Mutating a minibinder against a heterokaryon incompatibility domain protein

The target is a heterokaryon incompatibility domain-containing protein from Pleosporineae.

Target sequence: MKCYVYLSDVLTDSRDQLDPSFRSWEPAFRNSRWFTRGWTLQELLAPSSVEFFCSKGNRIGDKRSLAQEIHSITKIAIQALEGTPLSEFSVDERMSWAKIRQTKREEDRAYSLLGIFDIHMPLMYGKGASNALGRLQRKIERSLRLSSAGR

Starting binder: MSRRRVFRDPEGNSLIYEREAGIAVTVYYSPSDPISPMERMRRFVRRLVREGRIDADDVPPFILEELQ

Predicted complex (target, then binder):
């Protein structure tokens, strides 16, 4: 599975083309709204390969080559960006990755994490983010208990 | 407020679009397939544009260019 990401708010400067060491794209990349949206967390972490492009279609880099920049923006562990299975990270750490994310509905903060934990649960709205996060937490804890019990 | 759109095909390829953030295109491929993942992505996006599901103006121009 391979993901291609085109960042509408990242432009290249002609100086970047003349001197590749001058990374004028980097401030825009670090401030890109892409990293603040709830839906982008799964698109960043689930694929084995994620490639980033500016709005004009020039390649900026990929999840591995930009891991330091992405870590600085999102606080996602470098090892997760480099392909370490997400199950090797604590539940609390994986939940923290959603803290800076914006969602249209507050409950979607929890629902954006379903693919990170491989959880299925009903999407219910109107009870608030704390309710949705609580339901997610209980599903995770049940999953861990069943796994440790060997079935 | 930007509106997220999601398009999927029967093979599980997906495009997620939000005007102010950008586009993410995910494709499935086999290493033995003669069609590259990039070309699969381009064909998928071009089909969505042709079908009127996304605006050509919202897509990076290089996706719409013909290959030589």
């Amino acid at each position: 599975m391979k993901c291609y990401v085109y960042l509408s708010d990242v432009l290249t400067d002609s100086r970047d083309q003349l001197d590749p060491s001058f990374r004028s794209w980097e401030p825009a990349f670090r401030n890109s709204r892409w990293f603040t949206r709830g839906w982008t967390l799964q698109e960043l972490l689930a694929p084995s390969s994620v490639e980033f492009f500016c709005s004009k279609g020039n390649r900026i880099g990929d999840k591995r080559s930009l891991a330091q920049e992405i870590h600085s923006i999102t606080k996602i562990a470098i090892q997760a960006l480099e392909g370490t299975p997400l199950s090797e990270f604590s539940v609390d750490e994986r939940m923290s990755w959603a803290k800076i994310r914006q969602t249209k509905r507050e409950e979607d903060r929890a629902y954006s994490l379903l693919g990170i934990f491989d959880i299925h649960m009903p999407l219910m709205y109107g009870k608030g983010a704390s309710n949705a996060l609580g339901r997610l937490q209980r599903k995770i804890e049940r999953s861990l208990r069943l796994s440790s019990a060997g079935r | 407020m930007s509106r997220r759109r999601v398009f999927r095909d029967p093979e599980g390829n997906s495009l997620i679009y939000e005007r102010e953030a950008g586009i993410a295109v995910t494709v499935y491929y086999s290493p033995s397939d003669p069609i590259s993942p990039m070309e699969r992505m381009r064909r998928f996006v071009r089909r969505l544009v042709r079908e009127g599901r996304i605006d050509a103006d919202d897509v990076p121009p290089f996706i719409l260019e013909e290959l030589q």

Every structure and outcome here is a computed prediction, not a lab measurement.

Does Val25Met improve the binder's predicted affinity? Val25 sits in its third strand, pairing backbone to backbone with target Tyr4.

Prediction: No, affinity is poorer. No reliable pose emerges. Valine favors strands, and the longer methionine may support this pairing less well.

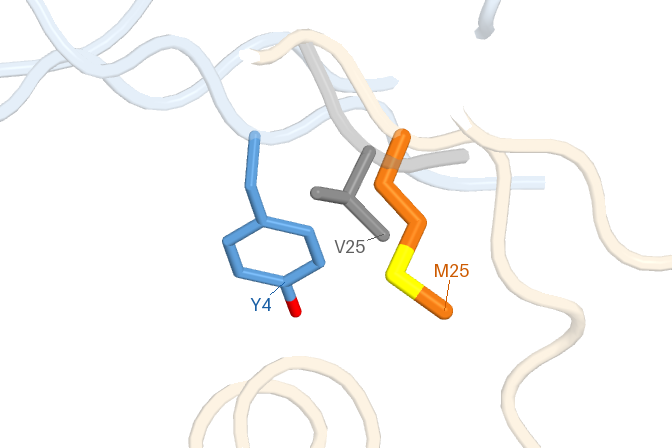
Val25Met near target Tyr4, with the old side chain gray, the new one orange and target residues blue. Here and below, any dashes link polar atoms that lie close in one sampled model; the description keeps to bonds found in a majority of the models.

What does Glu20Asn do to modelled binding? Glu20, in a binder loop, forms a salt bridge with target Arg33 and a backbone hydrogen bond to Ser8.

Prediction: Binding weakens. The binder's placement becomes uncertain, perhaps because neutral asparagine cannot balance the arginine's charge.

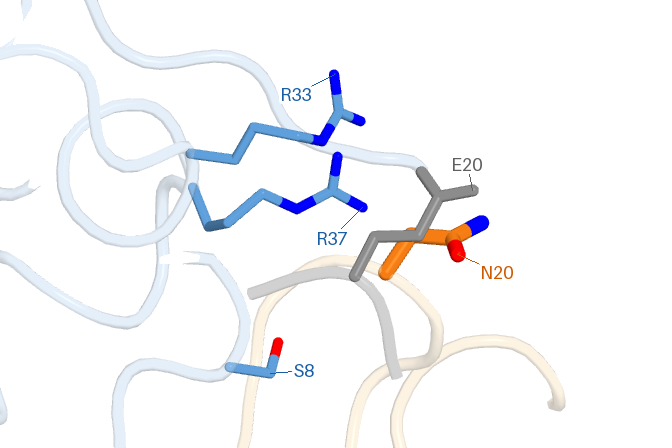
Glu20Asn near target Ser8, Arg33 and Arg37.

After Val25Phe, again at the strand position paired with target Tyr4, how well should the binder bind?

Prediction: Probably less well than before, with no dependable pose. Both larger replacements do worse, suggesting that this spot suits a compact side chain.

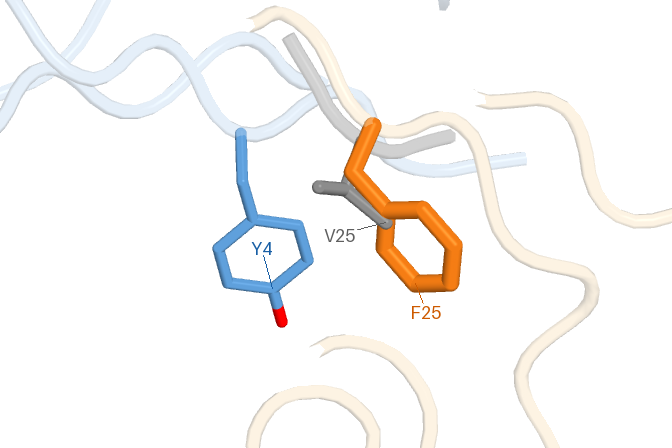
Val25Phe near target Tyr4.

Do Ala21Gly and Met38Pro together raise predicted affinity? The binder's loop residue Ala21 hydrogen-bonds to target Ser8, while Met38, in its first helix, packs and hydrogen-bonds with Tyr4.

Prediction: No, affinity drops, and the pose is unresolved. Glycine can loosen a loop and proline can disturb a helix, so either could be responsible.

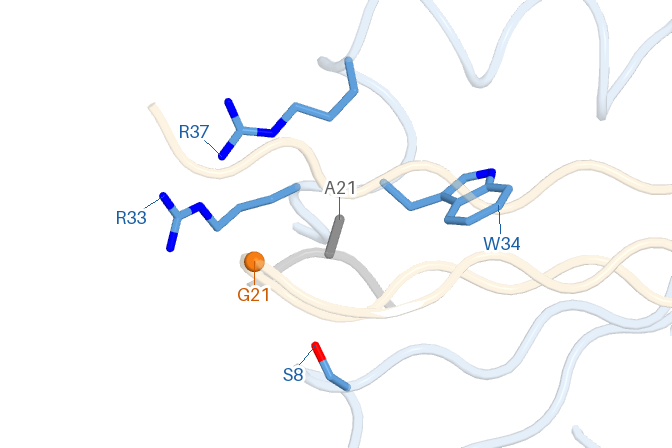
Ala21Gly near target Ser8, Arg33, Trp34 and Arg37.

How do Glu18Leu, Glu20Asp, Ala21Gly and Ala24Arg affect modelled binding? Binder Glu18, in the second strand, forms a salt bridge with target Arg37 and a hydrogen bond to Trp39. Glu20 pairs with Arg33, Ala21 bonds to Ser8, and Ala24 rests against Trp34.

Prediction: Binding gets weaker, with no trustworthy pose. Removing an acid and adding arginine near the target's own arginines may hurt, but the four effects cannot be separated.

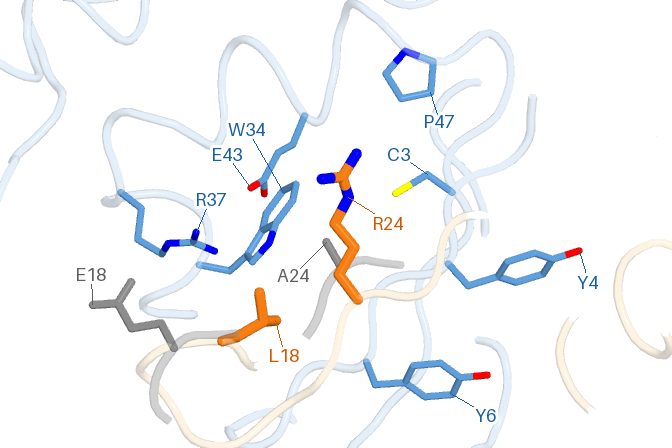
Ala24Arg and Glu18Leu with target residues including Trp34, Arg37 and Glu43.

How well should the binder bind after Val49Ile? Val49 lies in the first helix and has no consistent contact with the target.

Prediction: Probably about as well as before. Isoleucine also stays off the target, although binder Thr26 now touches target Cys3. The starting design remains the best so far.

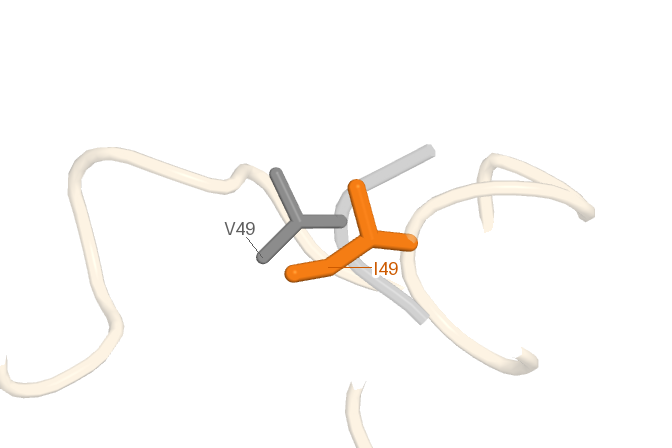
Val49Ile, with no target residue close enough to draw.

Does Ile63Phe give better predicted affinity than the best design so far? Ile63, in a loop near the binder's end, packs against target Tyr6.

Prediction: Yes, affinity improves, and the mutation is kept. Phenylalanine also meets Tyr6, and its ring may fit the tyrosine better. Elsewhere, binder Arg4 gains a salt bridge to target Glu43 and Val27 reaches Tyr4, while contacts with Met1 and Lys2 are trimmed.

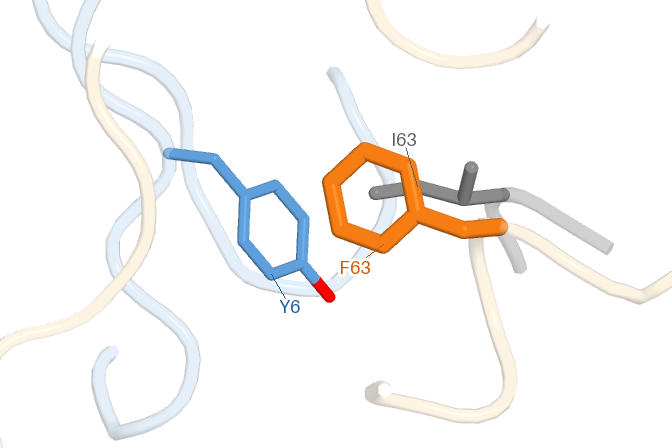
Ile63Phe beside target Tyr6.

What do Met38Pro and Phe62Leu do to modelled binding? Binder Met38 now lies against target Phe53 and Gly57, and the loop residue Phe62 covers Tyr6, Lys56 and Gly57.

Prediction: Binding becomes much weaker. No convincing pose remains. Both mutations shrink side chains on the same patch, and proline may also distort the helix.

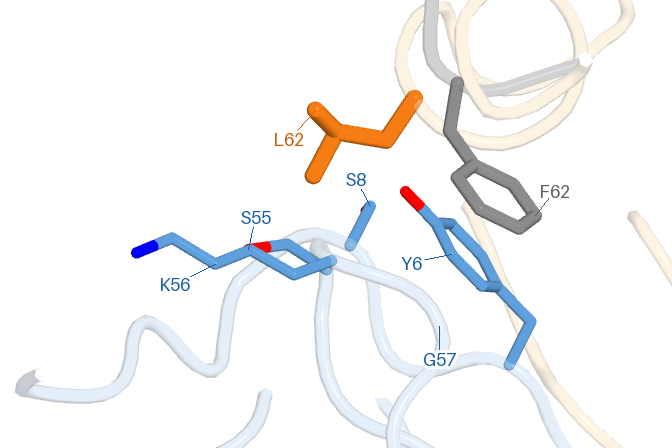
Phe62Leu with target residues including Tyr6, Lys56 and Gly57.

After Glu20Asp and Val27Leu, how well should the binder bind? Glu20 has its salt bridge to target Arg33, and Val27, in the third strand, bonds to the Lys2 backbone and packs against Tyr4.

Prediction: Probably better than before, so both carry forward. Asp20 makes a backbone hydrogen bond to Arg33 and, unlike asparagine, keeps the negative charge. Leu27 only grazes Lys2. These sparser contacts do not explain the gain, and neither mutation can claim it alone.

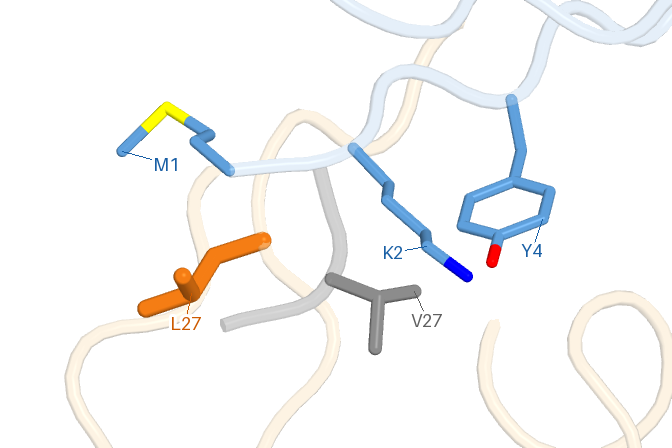
Val27Leu near target Met1, Lys2 and Tyr4.

Does Ile23Pro improve predicted affinity? Ile23, in the loop before the binder's third strand, now only brushes target Tyr6.

Prediction: No, affinity is poorer. Pro23 gains a backbone hydrogen bond to target Ser8, so the contacts leave the loss unexplained.

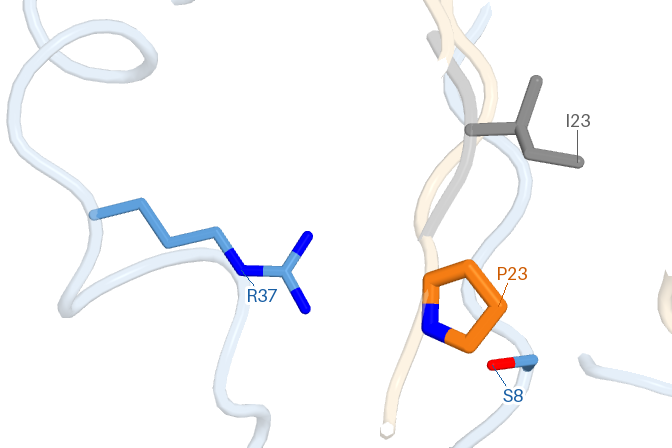
Ile23Pro near target Ser8 and Arg37.

What effect does Ser2Ile have on modelled binding? Ser2, in the binder's opening loop, lightly touches target Arg37 and Lys104.

Prediction: Binding weakens. Ile2 packs against Arg37, but a greasy side chain may be a poor match for these charged surroundings.

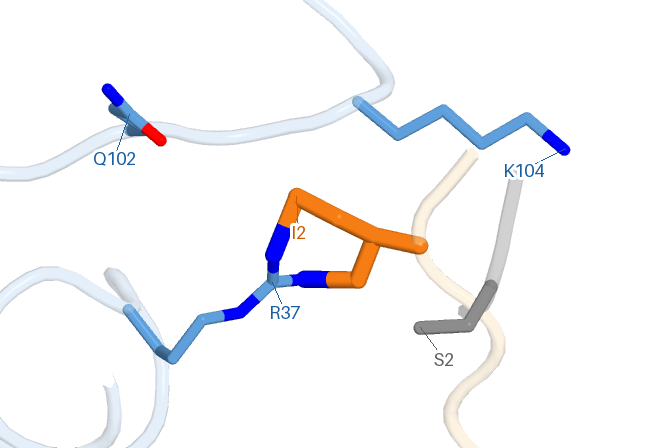
Ser2Ile near target Arg37, Gln102 and Lys104.

How well should the binder bind with Gly22Ile and Pro60Val? Both are loop positions: Gly22 has no lasting target contact, and Pro60 rests on target Tyr6.

Prediction: Probably far less well. The pose shifts, Ile22 makes a backbone hydrogen bond to Ser8, and Val60 hardly reaches Tyr6. Binder Glu18 loses its salt bridge, while binder Arg4 and Arg8 approach target Arg33 and Arg37. Altered loop shapes may be bringing like charges together.

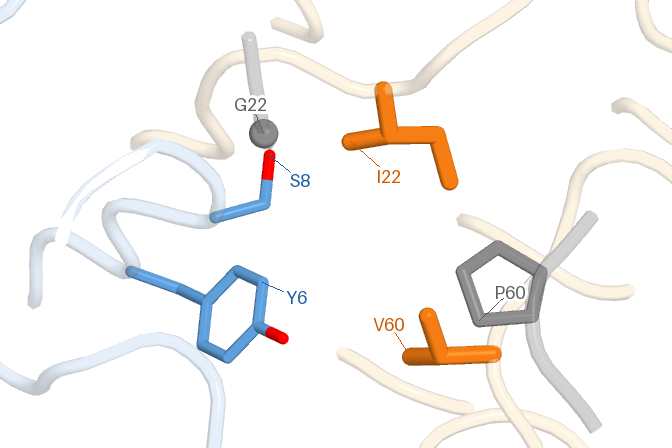
Gly22Ile and Pro60Val near target Tyr6 and Ser8.

Does Phe62Met beat the best design so far on predicted affinity? The binder's Phe62 ring spans target Tyr6, Lys56 and Gly57.

Prediction: No, affinity is much poorer. Met62 retains only Tyr6, and neighboring packing rearranges. Together with the earlier leucine variant, this suggests the patch needs a broad, flat ring.

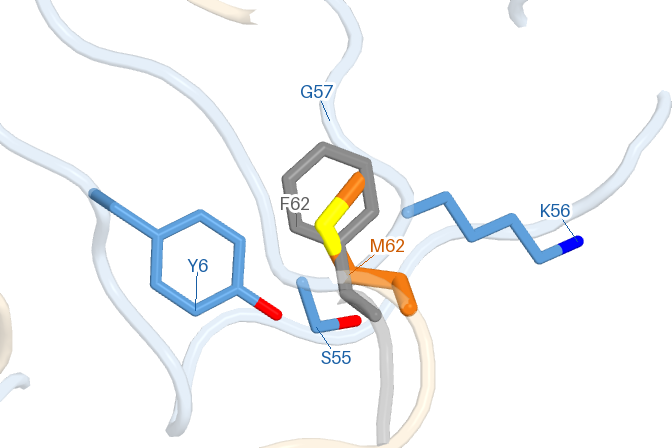
Phe62Met near target Tyr6, Ser55, Lys56 and Gly57.

How do Ile16Tyr and Leu27Glu change modelled binding? Ile16, in the binder's second strand, packs against target Trp39 and Glu43, while Leu27 just reaches Lys2.

Prediction: Binding becomes far weaker. Tyr16 keeps Glu43 but loses Trp39. Glu27 bonds to the Lys2 backbone and packs against Tyr4, without a salt bridge. The lost tryptophan contact or a charge against the tyrosine ring could be the cost.

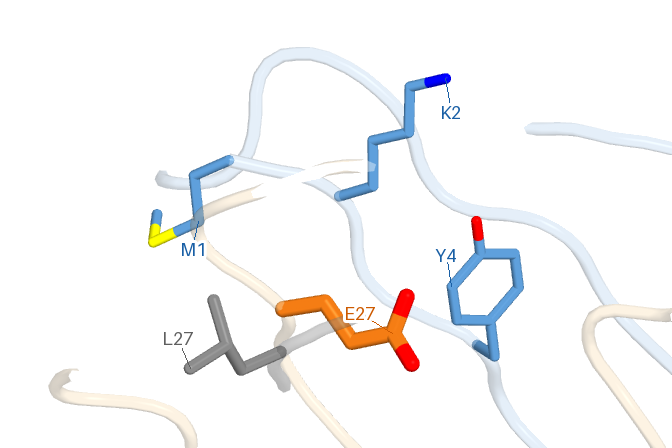
Leu27Glu near target Met1, Lys2 and Tyr4.

After Glu18His, Ile23Pro, Tyr29Ala and Phe44Trp, how well should the binder bind? Glu18 engages target Arg37 and Trp39, and Ile23 brushes Tyr6. Tyr29 in the third strand and Phe44 in the first helix make no regular target contact.

Prediction: Probably far better, and all four are kept. His18 packs against target Thr40 and hydrogen-bonds to Glu43, as binder Thr26 now also does. Pro23 and Ala29 form backbone bonds with Ser8 and Lys2, Leu27 settles against Tyr4, and Trp44 stays off the target. A better-aligned third strand may explain the gain. No single mutation earns the credit, and since Ile23Pro alone did worse, its effect may depend on the others.

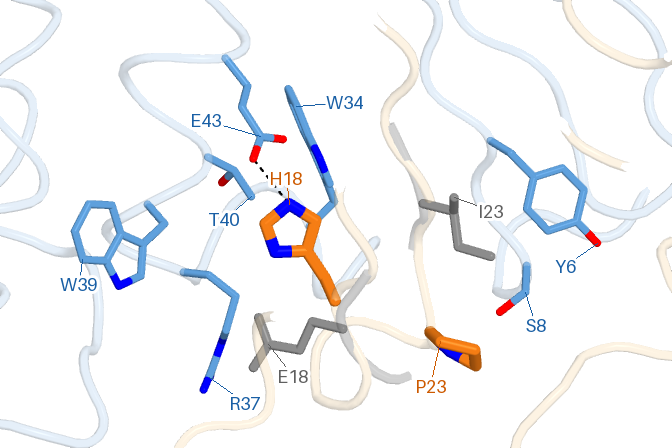
Glu18His and Ile23Pro with target residues including Ser8, Arg37, Thr40 and Glu43.

Does Ala29Gly raise predicted affinity? Binder Ala29 pairs with the backbone of target Lys2.

Prediction: No, affinity falls. Gly29 keeps that bond and binder Tyr28 gains contacts with target Met1 and Pro47, but binder Pro31 leaves Lys2. Glycine's flexibility may loosen the end of the strand.

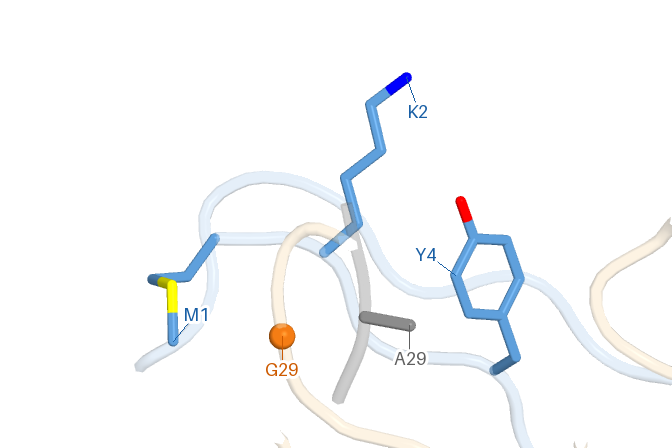
Ala29Gly near target Met1, Lys2 and Tyr4.

What do Glu11Asp, Asn13Asp, Thr26Ile and Phe63His do to modelled binding? Binder Glu11, in a loop, and Asn13, in the second strand, skim target Met1. Thr26 hydrogen-bonds to Glu43, and Phe63 packs against Tyr6.

Prediction: Binding becomes much weaker, in a different pose. Asp11 bonds to target Lys104 but sits near Asp108, and Asp13 forms salt bridges with Arg33, Arg37 and Lys104. Ile26 packs against Cys3, Val5 and Glu43, while His63 loses Tyr6. The new salt bridges apparently cannot make up for what is lost.

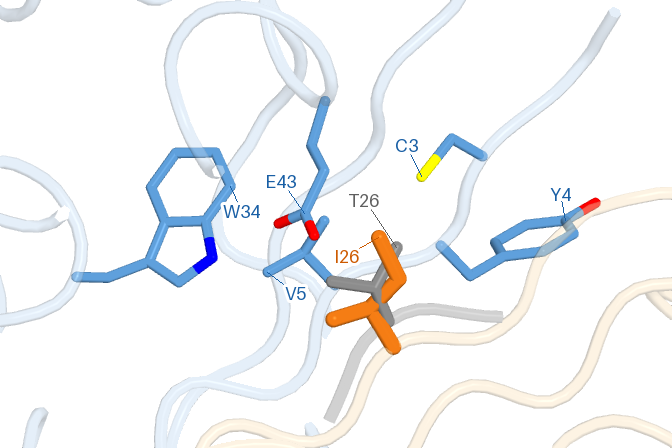
Thr26Ile, one of this variant's mutations, near target Cys3, Val5 and Glu43.

How well should the binder bind with Thr26Ile alone? Thr26, in the third strand, packs and hydrogen-bonds with target Glu43.

Prediction: Probably far less well. Ile26 touches target Val5, Trp34 and Glu43, and binder Arg4 gains a salt bridge to Glu43. Isoleucine lacks threonine's hydroxyl, so it likely crowds the carboxylate without replacing the hydrogen bond.

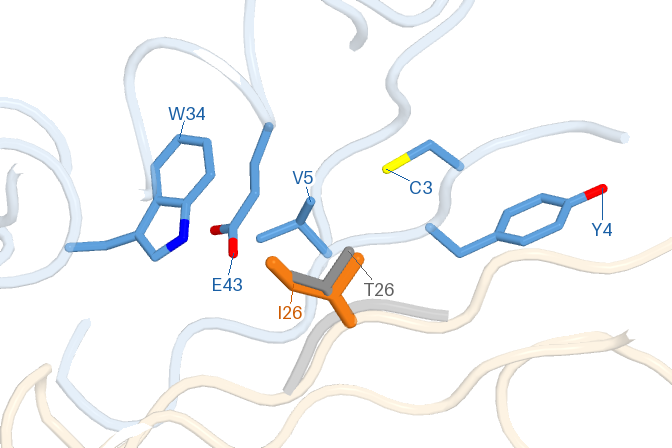
Thr26Ile near target Cys3, Tyr4, Val5, Trp34 and Glu43.

The best design overall carries Glu18His, Glu20Asp, Ile23Pro, Val27Leu, Tyr29Ala, Phe44Trp and Ile63Phe. It is predicted to bind far better than the start, with a confidently modelled interface.

Final binder: MSRRRVFRDPEGNSLIYHRDAGPAVTLYASPSDPISPMERMRRWVRRLVREGRIDADDVPPFFLEELQ

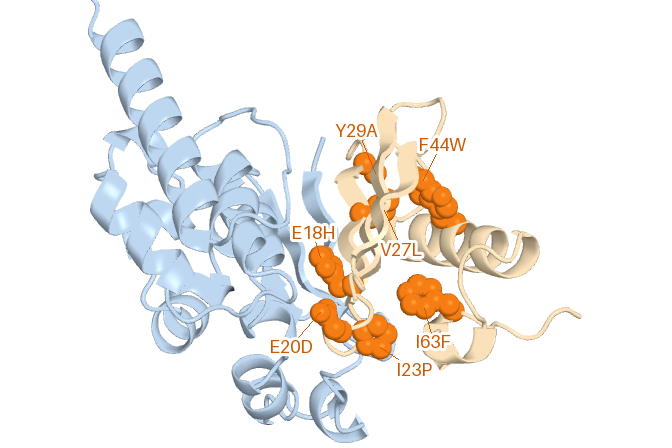
The final complex, with the target pale blue, the binder pale orange and the mutated side chains as orange spheres.

For this target, the predictions favor a binder strand that pairs with the backbone of Lys2, Tyr4 and Tyr6, here through Ala29, Leu27 and Val25, with the preceding loop bonded to Ser8. Target Tyr6 and the nearby Phe53, Lys56 and Gly57 suit a hydrophobic cover, with aromatic rings at binder positions 62 and 63 supported by Met38, Met41 and Pro60. Target Glu43 suits hydrogen-bonding partners, especially Thr26, joined by His18. Beside target Arg33 and Arg37, an acid at binder position 20 is favored.

The predictions argue against bulk at binder position 25, glycine at 29, isoleucine at 2 or 26, and giving up the ring at 62. Proline at 38 and glutamate at 27 are also suspect, though each was tried only in combination. Extra contacts alone are a poor guide, since several variants gain them and are still predicted to bind less well.